The target was a type II toxin-antitoxin system RelE/ParE family toxin from Chitinophagaceae, possibly a single domain of it.

Target sequence: MAHTIVITPFAHNDEYEAYTWYEEQRIGLGEELLKELETAYQKISNNPEHYSFIDERKELRDFLIHRFPYLVVYRINGNTVEIIAVHHGKKHPSKKHGDKK

Starting nanobody (numbered sequentially, not by an antibody scheme): DVQLVESGGGLVNPGGSLRLSCAASGRTSGRFNMGWFRQAPGKEREFVVAISKGGTTLDAVSLEGRFTISRDNAKNTVYLQINSLRPEDTAVYYCASAFGLPNTILIGEESYEYWGQGTLVTVSS

Computed backbone of the complex, before any changes:
Amino acid sequence: MAHTIVITPFAHNDEYEAYTWYEEQRIGLGEELLKELETAYQKISNNPEHYSFIDERKELRDFLIHRFPYLVVYRINGNTVEIIAVHHGKKHPSKKHGDKK
Amino acid sequence: DVQLVESGGGLVNPGGSLRLSCAASGRTSGRFNMGWFRQAPGKEREFVVAISKGGTTLDAVSLEGRFTISRDNAKNTVYLQINSLRPEDTAVYYCASAFGLPNTILIGEESYEYWGQGTLVTVSS
């Protein structure tokens, strides 16, 4: 069974910021980004345990989307997958961690 | 730009049922994700249930499946069916909408851009 994809407020803002940035580069490019995100979320939803952990506590995983240098950071919570961040892979290495103390 | 109007609230006996409606008007293009939130007296507003454009739904686990969302895209309306009502369900119920992808769910109220005025549901004790 596919997992329900739940978008956190932080990740939702990331999606919007990425979309608007690419639309400013070329009208329609942000829509192409959203299509690749949708495809990535479908893959994660269908097989969320397939992708590797990115943290020492083995709570977070990432997925590089097709064509765009964006990483989807997520965790599995029962029958749901929580999307924690959608951020540029080279922009800020510390953001890939997602943990807070 | 987008206006959301809730209706259907009122006084109901414990164990009863109630159906709330949320009619959307204005520029609703791109605002696919709809949700219901509630705020009980003295408490913070909390997530109840949401529906995506593609029909995916998610409800708050603590509500034990008593809250069901549905939508009629032809009428730009979402519905909240509330069953087995309890005094604890007394609250103002808010409809909200947000930008989102067709099959994803937004549960944080911060993600929702447009809000209705709320409709009061009172469950007698």

Every structure and outcome here reflected a computer model's view of the interface, and none was measured in a laboratory.

In the first step, Leu58Phe, Phe99Pro, Ile107Leu and Gly108Lys left the binder's predicted hold on the target far looser than that of the starting baseline. In CDR3, Phe99 had packed against target Leu34 and made a backbone hydrogen bond to target His12, while Ile107 had rested on target Val6 and Gly108 had grazed target Pro9. Leu58, in CDR2, had brushed target Val6 and Thr80. The variant could not be placed reliably. Proline restricts the backbone and lacks an amide hydrogen, which made it a suspect, but no replacement was isolated.

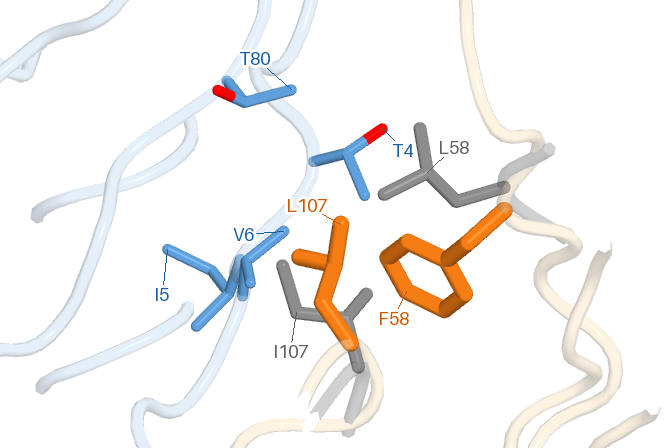
Leu58Phe and Ile107Leu, laid onto the baseline pose near target Thr4, Val6 and Thr80, with old side chains gray, new ones orange and target residues blue. Here and below, any dashes link polar atoms that lie close in one sampled model; the discussion ignores those that don't recur across predictions.

With Leu101Trp, Pro102Thr, Ile105Ala and Glu110Arg, binding was expected to fall far below the baseline. All four lay in CDR3. Leu101 had nestled against Leu34, Leu37 and Tyr41 of a target helix, with Pro102 on neighboring target Glu38. Ile105 had formed backbone hydrogen bonds with target strand residues Ile5 and Ile7, and Glu110 had leaned on target Pro9. No dependable pose emerged, and the blame could not be divided.

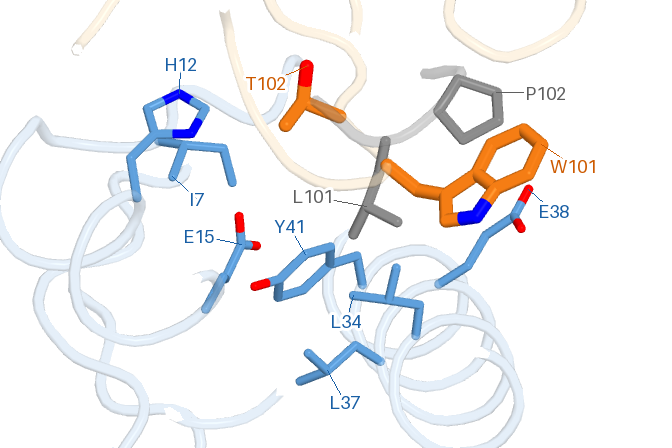
Leu101Trp and Pro102Thr near target Leu34, Leu37, Glu38 and Tyr41.

For this binder, Leu58Ala, Asn103Phe, Thr104Val and Ile105Val together greatly hindered predicted binding. Val104 kept threonine's packing against target Ile5, Ile7 and Tyr41, and Val105 kept the backbone pairing. Ala58 still grazed target Val6 but no longer Thr80. In CDR3, Asn103 had lightly touched target Ile5 and Glu38, whereas Phe103 lay against target Gln42. These modest changes did not explain so large a loss.

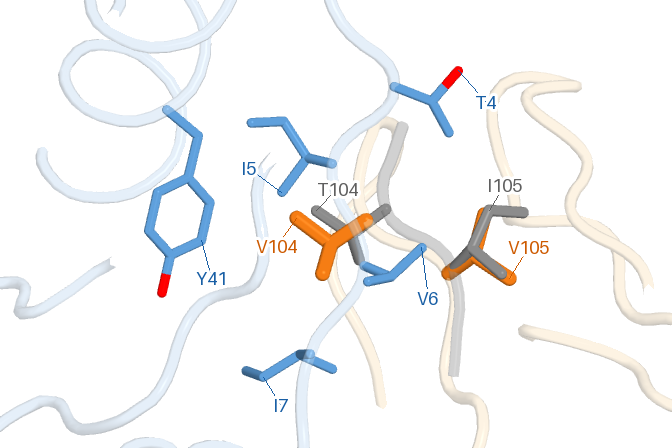
Thr104Val and Ile105Val beside target Ile5, Val6, Ile7 and Tyr41.

Ser111Lys alone left the modelled hold much looser than the baseline's. The binder's small CDR3 serine had packed against target His12, and with lysine there the complex had no trustworthy arrangement. A long, charged side chain may have been hard to accommodate so near the target's helix.

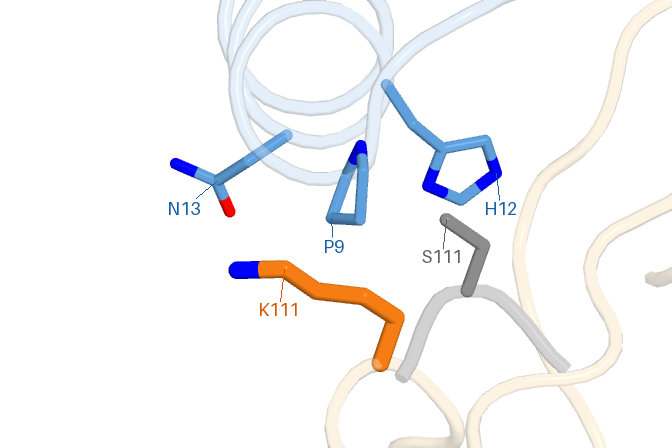
Ser111Lys near target Pro9, His12 and Asn13.

Once Ser111Arg was considered, binding was expected to decrease sharply from the baseline. Yet arginine extended serine's contact, packing on target Pro9, His12 and Asn13 and hydrogen bonding to the latter two. Binder Phe99 also gained packing against target His12, Glu15 and Tyr16. The contacts did not account for the result, a reminder that a busier interface need not be a better one.

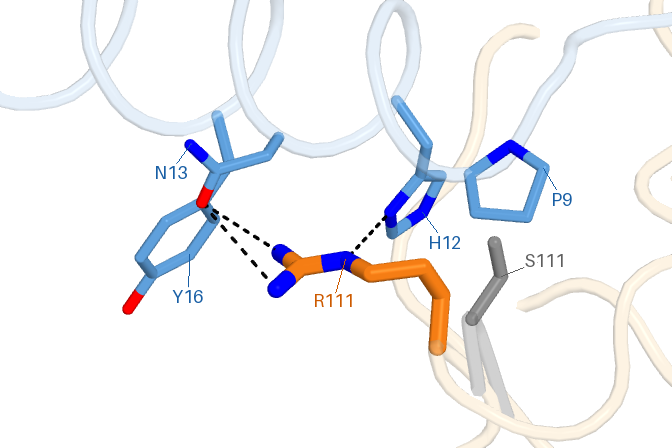
Ser111Arg with target Pro9, His12, Asn13 and Tyr16.

Ser111Phe was predicted to hinder binding severely. The ring reached target Thr8 and Pro9 as well as His12, and the binder shifted. Although its Phe99 picked up target Tyr16, its Thr104 lost target Ile5 and Tyr41, and its Ile105 lost the backbone bond to target Ile5. Making room for the ring seemed to pull the loop away from the target strand.

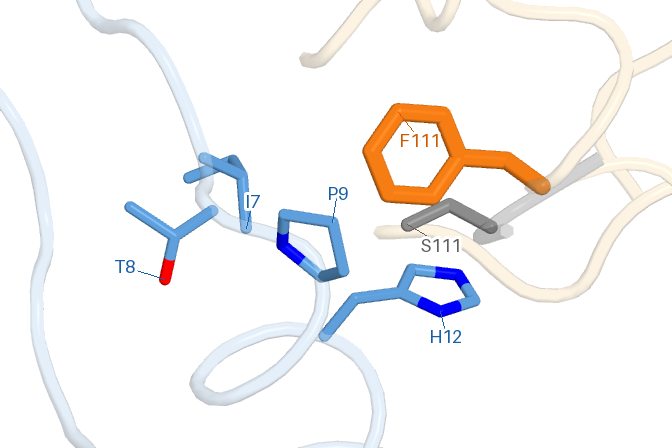
Ser111Phe with target Thr8, Pro9 and His12.

Asn103Phe, now on its own, left the predicted hold far looser than the baseline's. Asparagine had only skimmed target Ile5 and Glu38, yet the phenylalanine variant found no credible pose. A small polar residue may have mattered to the loop's shape. This replacement could also have accounted for the loss in the earlier group that contained it.

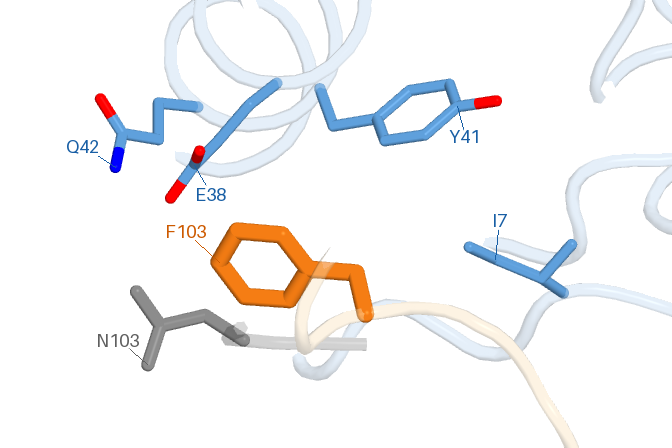
Asn103Phe near target Glu38, Tyr41 and Gln42.

With Leu58His, binding was expected to increase over the baseline. Where the CDR2 leucine had only brushed target Val6 and Thr80, histidine packed against Thr4 and Val6 on the target strand. Its flat, partly polar ring plausibly suited a surface that paired a hydroxyl-bearing threonine with a nonpolar valine. This variant became the baseline.

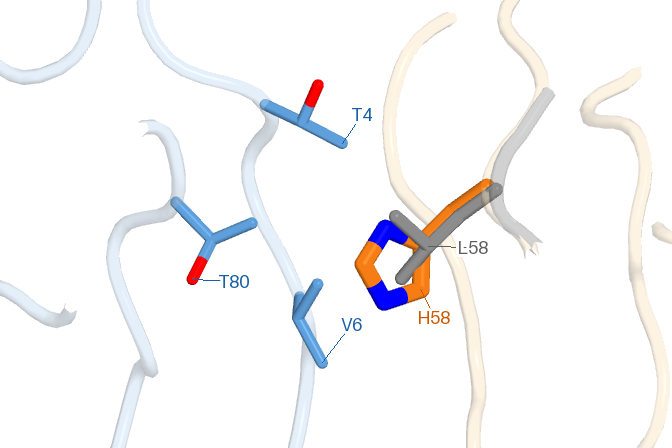
Leu58His with target Thr4, Val6 and Thr80.

Arg31Leu, Ala98Pro, Ile105Thr and Gly108Asn together greatly hindered computed binding relative to the new baseline. There, Arg31 in CDR1 had formed a salt bridge with target Glu31, which leucine could not make. Binder Ile105 had packed on target Val6 besides pairing with the strand, Gly108 had grazed target Pro9, and Ala98 had made no lasting contact. The variant's position was uncertain, and lost charge, added polarity or a stiffened backbone could each have contributed.

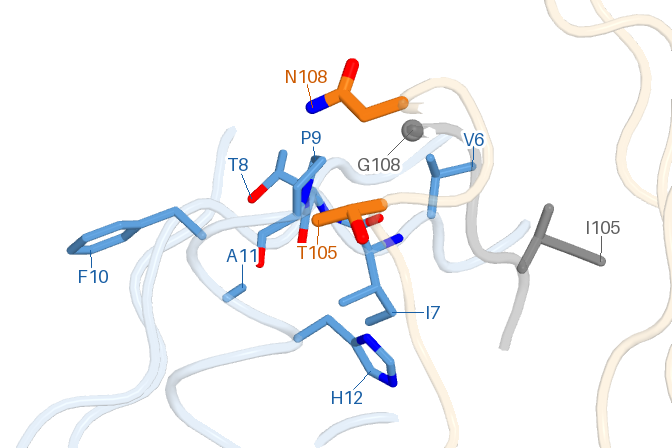
Ile105Thr and Gly108Asn, laid onto the baseline pose near target Val6, Ile7 and Pro9.

Leu101Trp by itself left the modelled hold far looser than the baseline's. Leucine had fitted against the hydrophobic patch of target Leu34, Leu37 and Tyr41, while tryptophan gave no reliable complex. Both side chains are hydrophobic, so the likelier difficulty was the size and shape of the rigid indole.

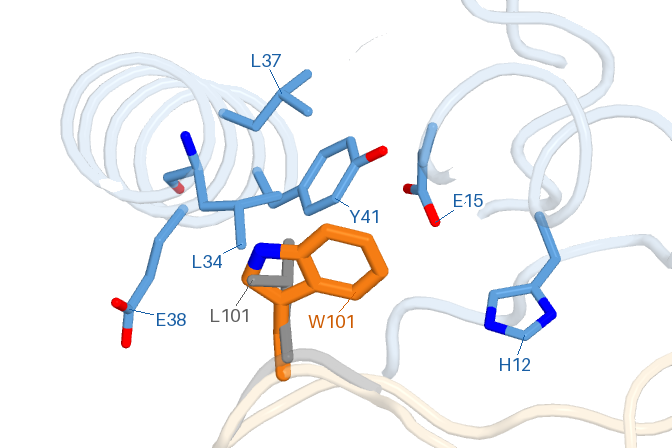
Leu101Trp near target Leu34, Leu37 and Tyr41.

Once Ser111Thr was considered, binding was expected to drop well below the baseline. In this baseline, serine both packed on target His12 and hydrogen bonded to it. Threonine packed on target Pro9 and His12 but lacked that bond. Since arginine had bonded to His12 and still fared badly, a limit on size fitted the series better than the missing bond alone.

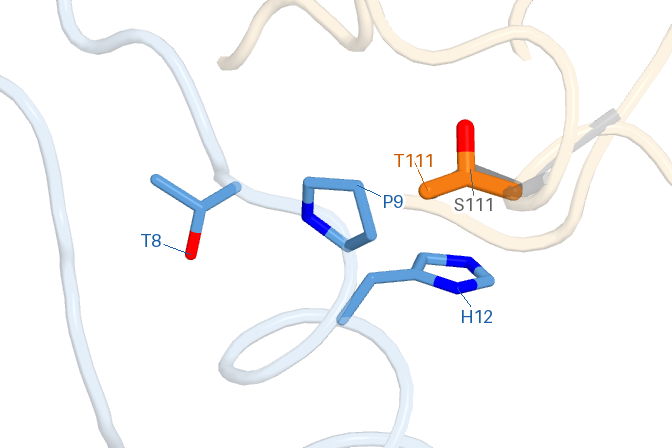
Ser111Thr with target Thr8, Pro9 and His12.

Leu106Trp was predicted to hinder binding heavily. This CDR3 leucine had touched both Ile7 on the target's strand and His12 on its helix, and the tryptophan variant could not be positioned with any certainty. As at binder position 101, the space probably suited a medium aliphatic side chain better than a double ring.

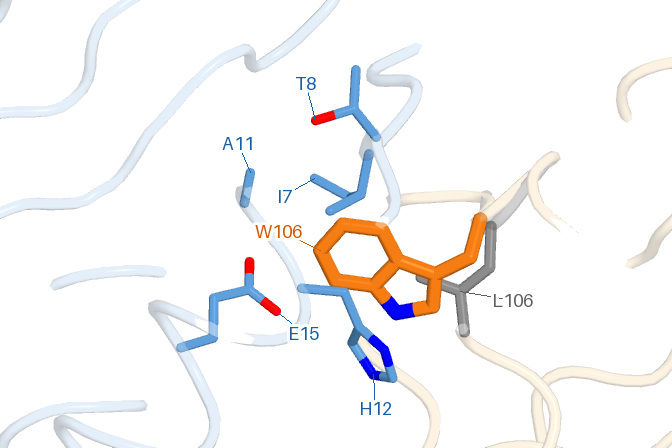
Leu106Trp, laid onto the baseline pose near target Ile7, Ala11 and His12.

Gly100Ala, Thr104Val, Ile107Thr and Gly108Ala left the predicted hold tighter than the baseline's. Within CDR3, Ala100 lightly touched target His12 where glycine had made no steady contact, and Ala108 turned a glancing contact with target Pro9 into packing. Val104 met the same largely nonpolar target Ile5, Ile7 and Tyr41, with a methyl in place of threonine's hydroxyl. Meanwhile, Thr107 merely grazed target Val6, on which isoleucine had packed, and binder Ser111 lost its bond and packing with target His12. Better hydrophobic matching and a less flexible loop may have outweighed those losses, though no single replacement could be credited. All four entered the baseline.

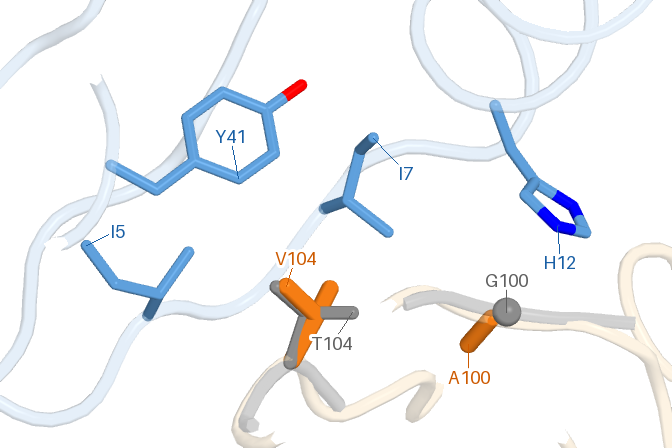
Thr104Val and Gly100Ala with target Ile5, Ile7, His12 and Tyr41.

With Arg31Phe, Phe99Met, Asn103Asp and Ser111Phe, binding was expected to fall far below this baseline. Binder Arg31 had paired with target Glu31, and the Phe99 backbone had bonded to target His12. Binder Asn103 had skimmed target Ile5, and Ser111 target Pro9 and His12. No convincing pose was found. The group gave up a salt bridge and included Ser111Phe, already unfavorable alone, so it revealed little about the other two replacements.

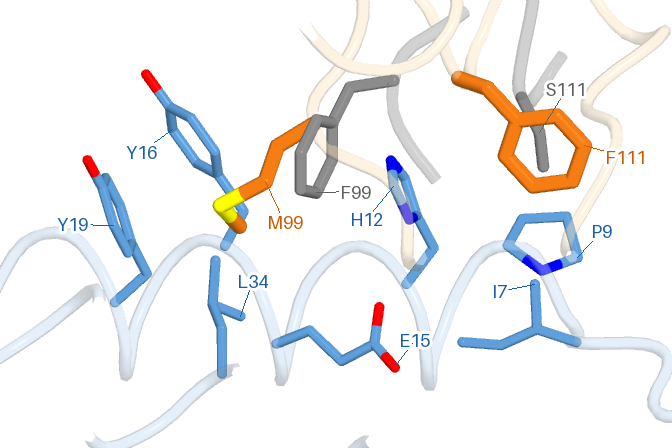
Ser111Phe and Phe99Met near target Pro9, His12, Tyr16 and Leu34.

Ser111Asp hindered predicted binding, though less drastically than the earlier replacements at this position. Aspartate turned serine's light contacts with target Pro9 and His12 into packing and added a hydrogen bond to His12. Those gains did not explain the decline. Every substitute tried here was larger than serine, again suggesting a preference for a small side chain.

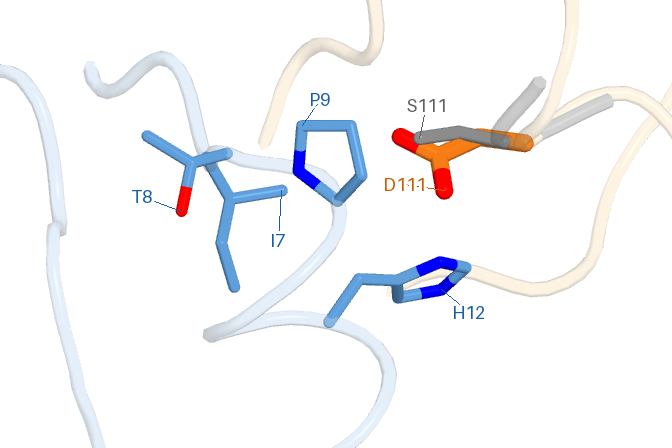
Ser111Asp with target Thr8, Pro9 and His12.

Asn103Leu left the computed hold far looser than the baseline's. Asparagine had made only slight contact with target Ile5, but the leucine variant had no dependable pose. Together with the phenylalanine result, this suggested that the loop needed asparagine's polarity or backbone preferences more than extra hydrophobic surface.

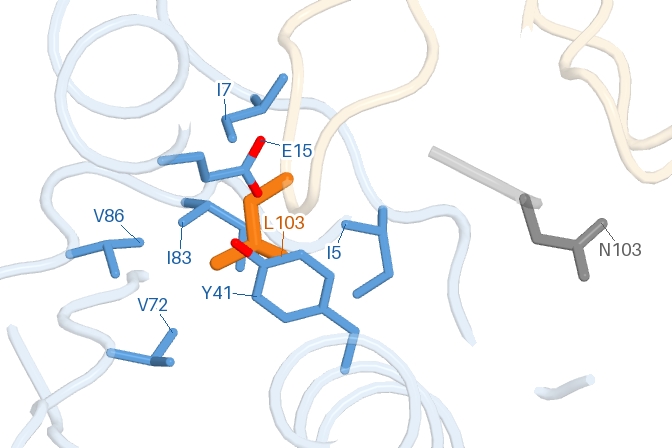
Asn103Leu, laid onto the baseline pose near target Ile5, Ile7 and Tyr41.

Once Thr56Ser, Phe99Lys, Ala100Glu and Glu110Trp were combined, binding was expected to decrease steeply from the baseline. Thr56 in CDR2 had grazed target Thr4, binder Phe99 and Ala100 had met target His12, and binder Glu110 had packed on target Pro9. The variant could not be placed reliably. New charges beside His12 or bulk beside Pro9 might have been responsible, but these were not separated.

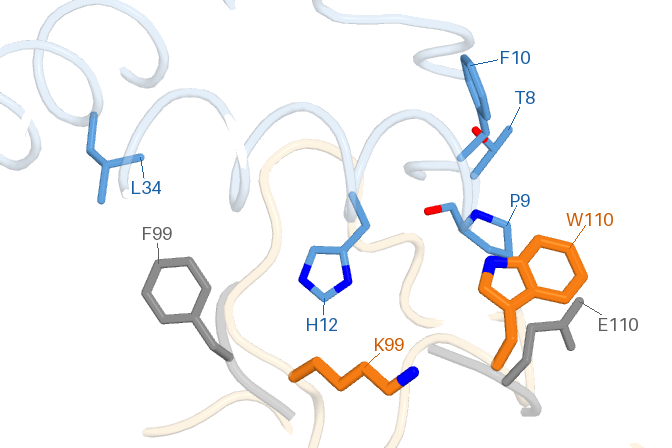
Glu110Trp and Phe99Lys, laid onto the baseline pose near target Pro9, His12 and Leu34.

The best design overall carried Leu58His, Gly100Ala, Thr104Val, Ile107Thr and Gly108Ala. Its interface was modelled with confidence, and its predicted binding was far better than the starting nanobody's.

Final sequence: DVQLVESGGGLVNPGGSLRLSCAASGRTSGRFNMGWFRQAPGKEREFVVAISKGGTTHDAVSLEGRFTISRDNAKNTVYLQINSLRPEDTAVYYCASAFALPNVILTAEESYEYWGQGTLVTVSS

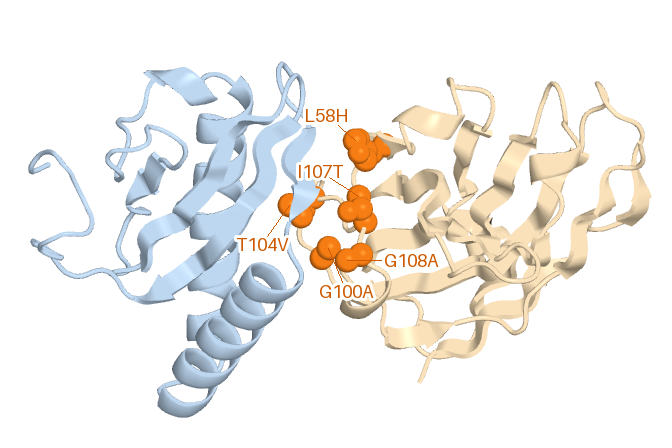
The final complex, with the target pale blue, the binder pale orange and side chains that differ from the start as orange spheres.

The predictions favored a binder whose CDR3 paired its backbone with target Ile5 and Ile7 through Ile105 and set medium aliphatic side chains around that pairing. Binder Leu101 covered target Leu34, Leu37 and Tyr41, Val104 met target Ile5, Ile7 and Tyr41, and Leu106 spanned target Ile7 and His12. Histidine was preferred to leucine at binder position 58, against target Thr4 and Val6. The best design also had Arg31 paired with target Glu31, the Phe99 backbone bonded to target His12, Pro102 on target Glu38, and Ala108 and Glu110 on target Pro9, although none of these was tested alone.

The predictions disfavored tryptophan at binder positions 101 and 106, hydrophobic substitutes for Asn103, and every larger residue tried in place of Ser111. They favored a compact, closely fitted loop over bulkier side chains, even when those side chains added contacts.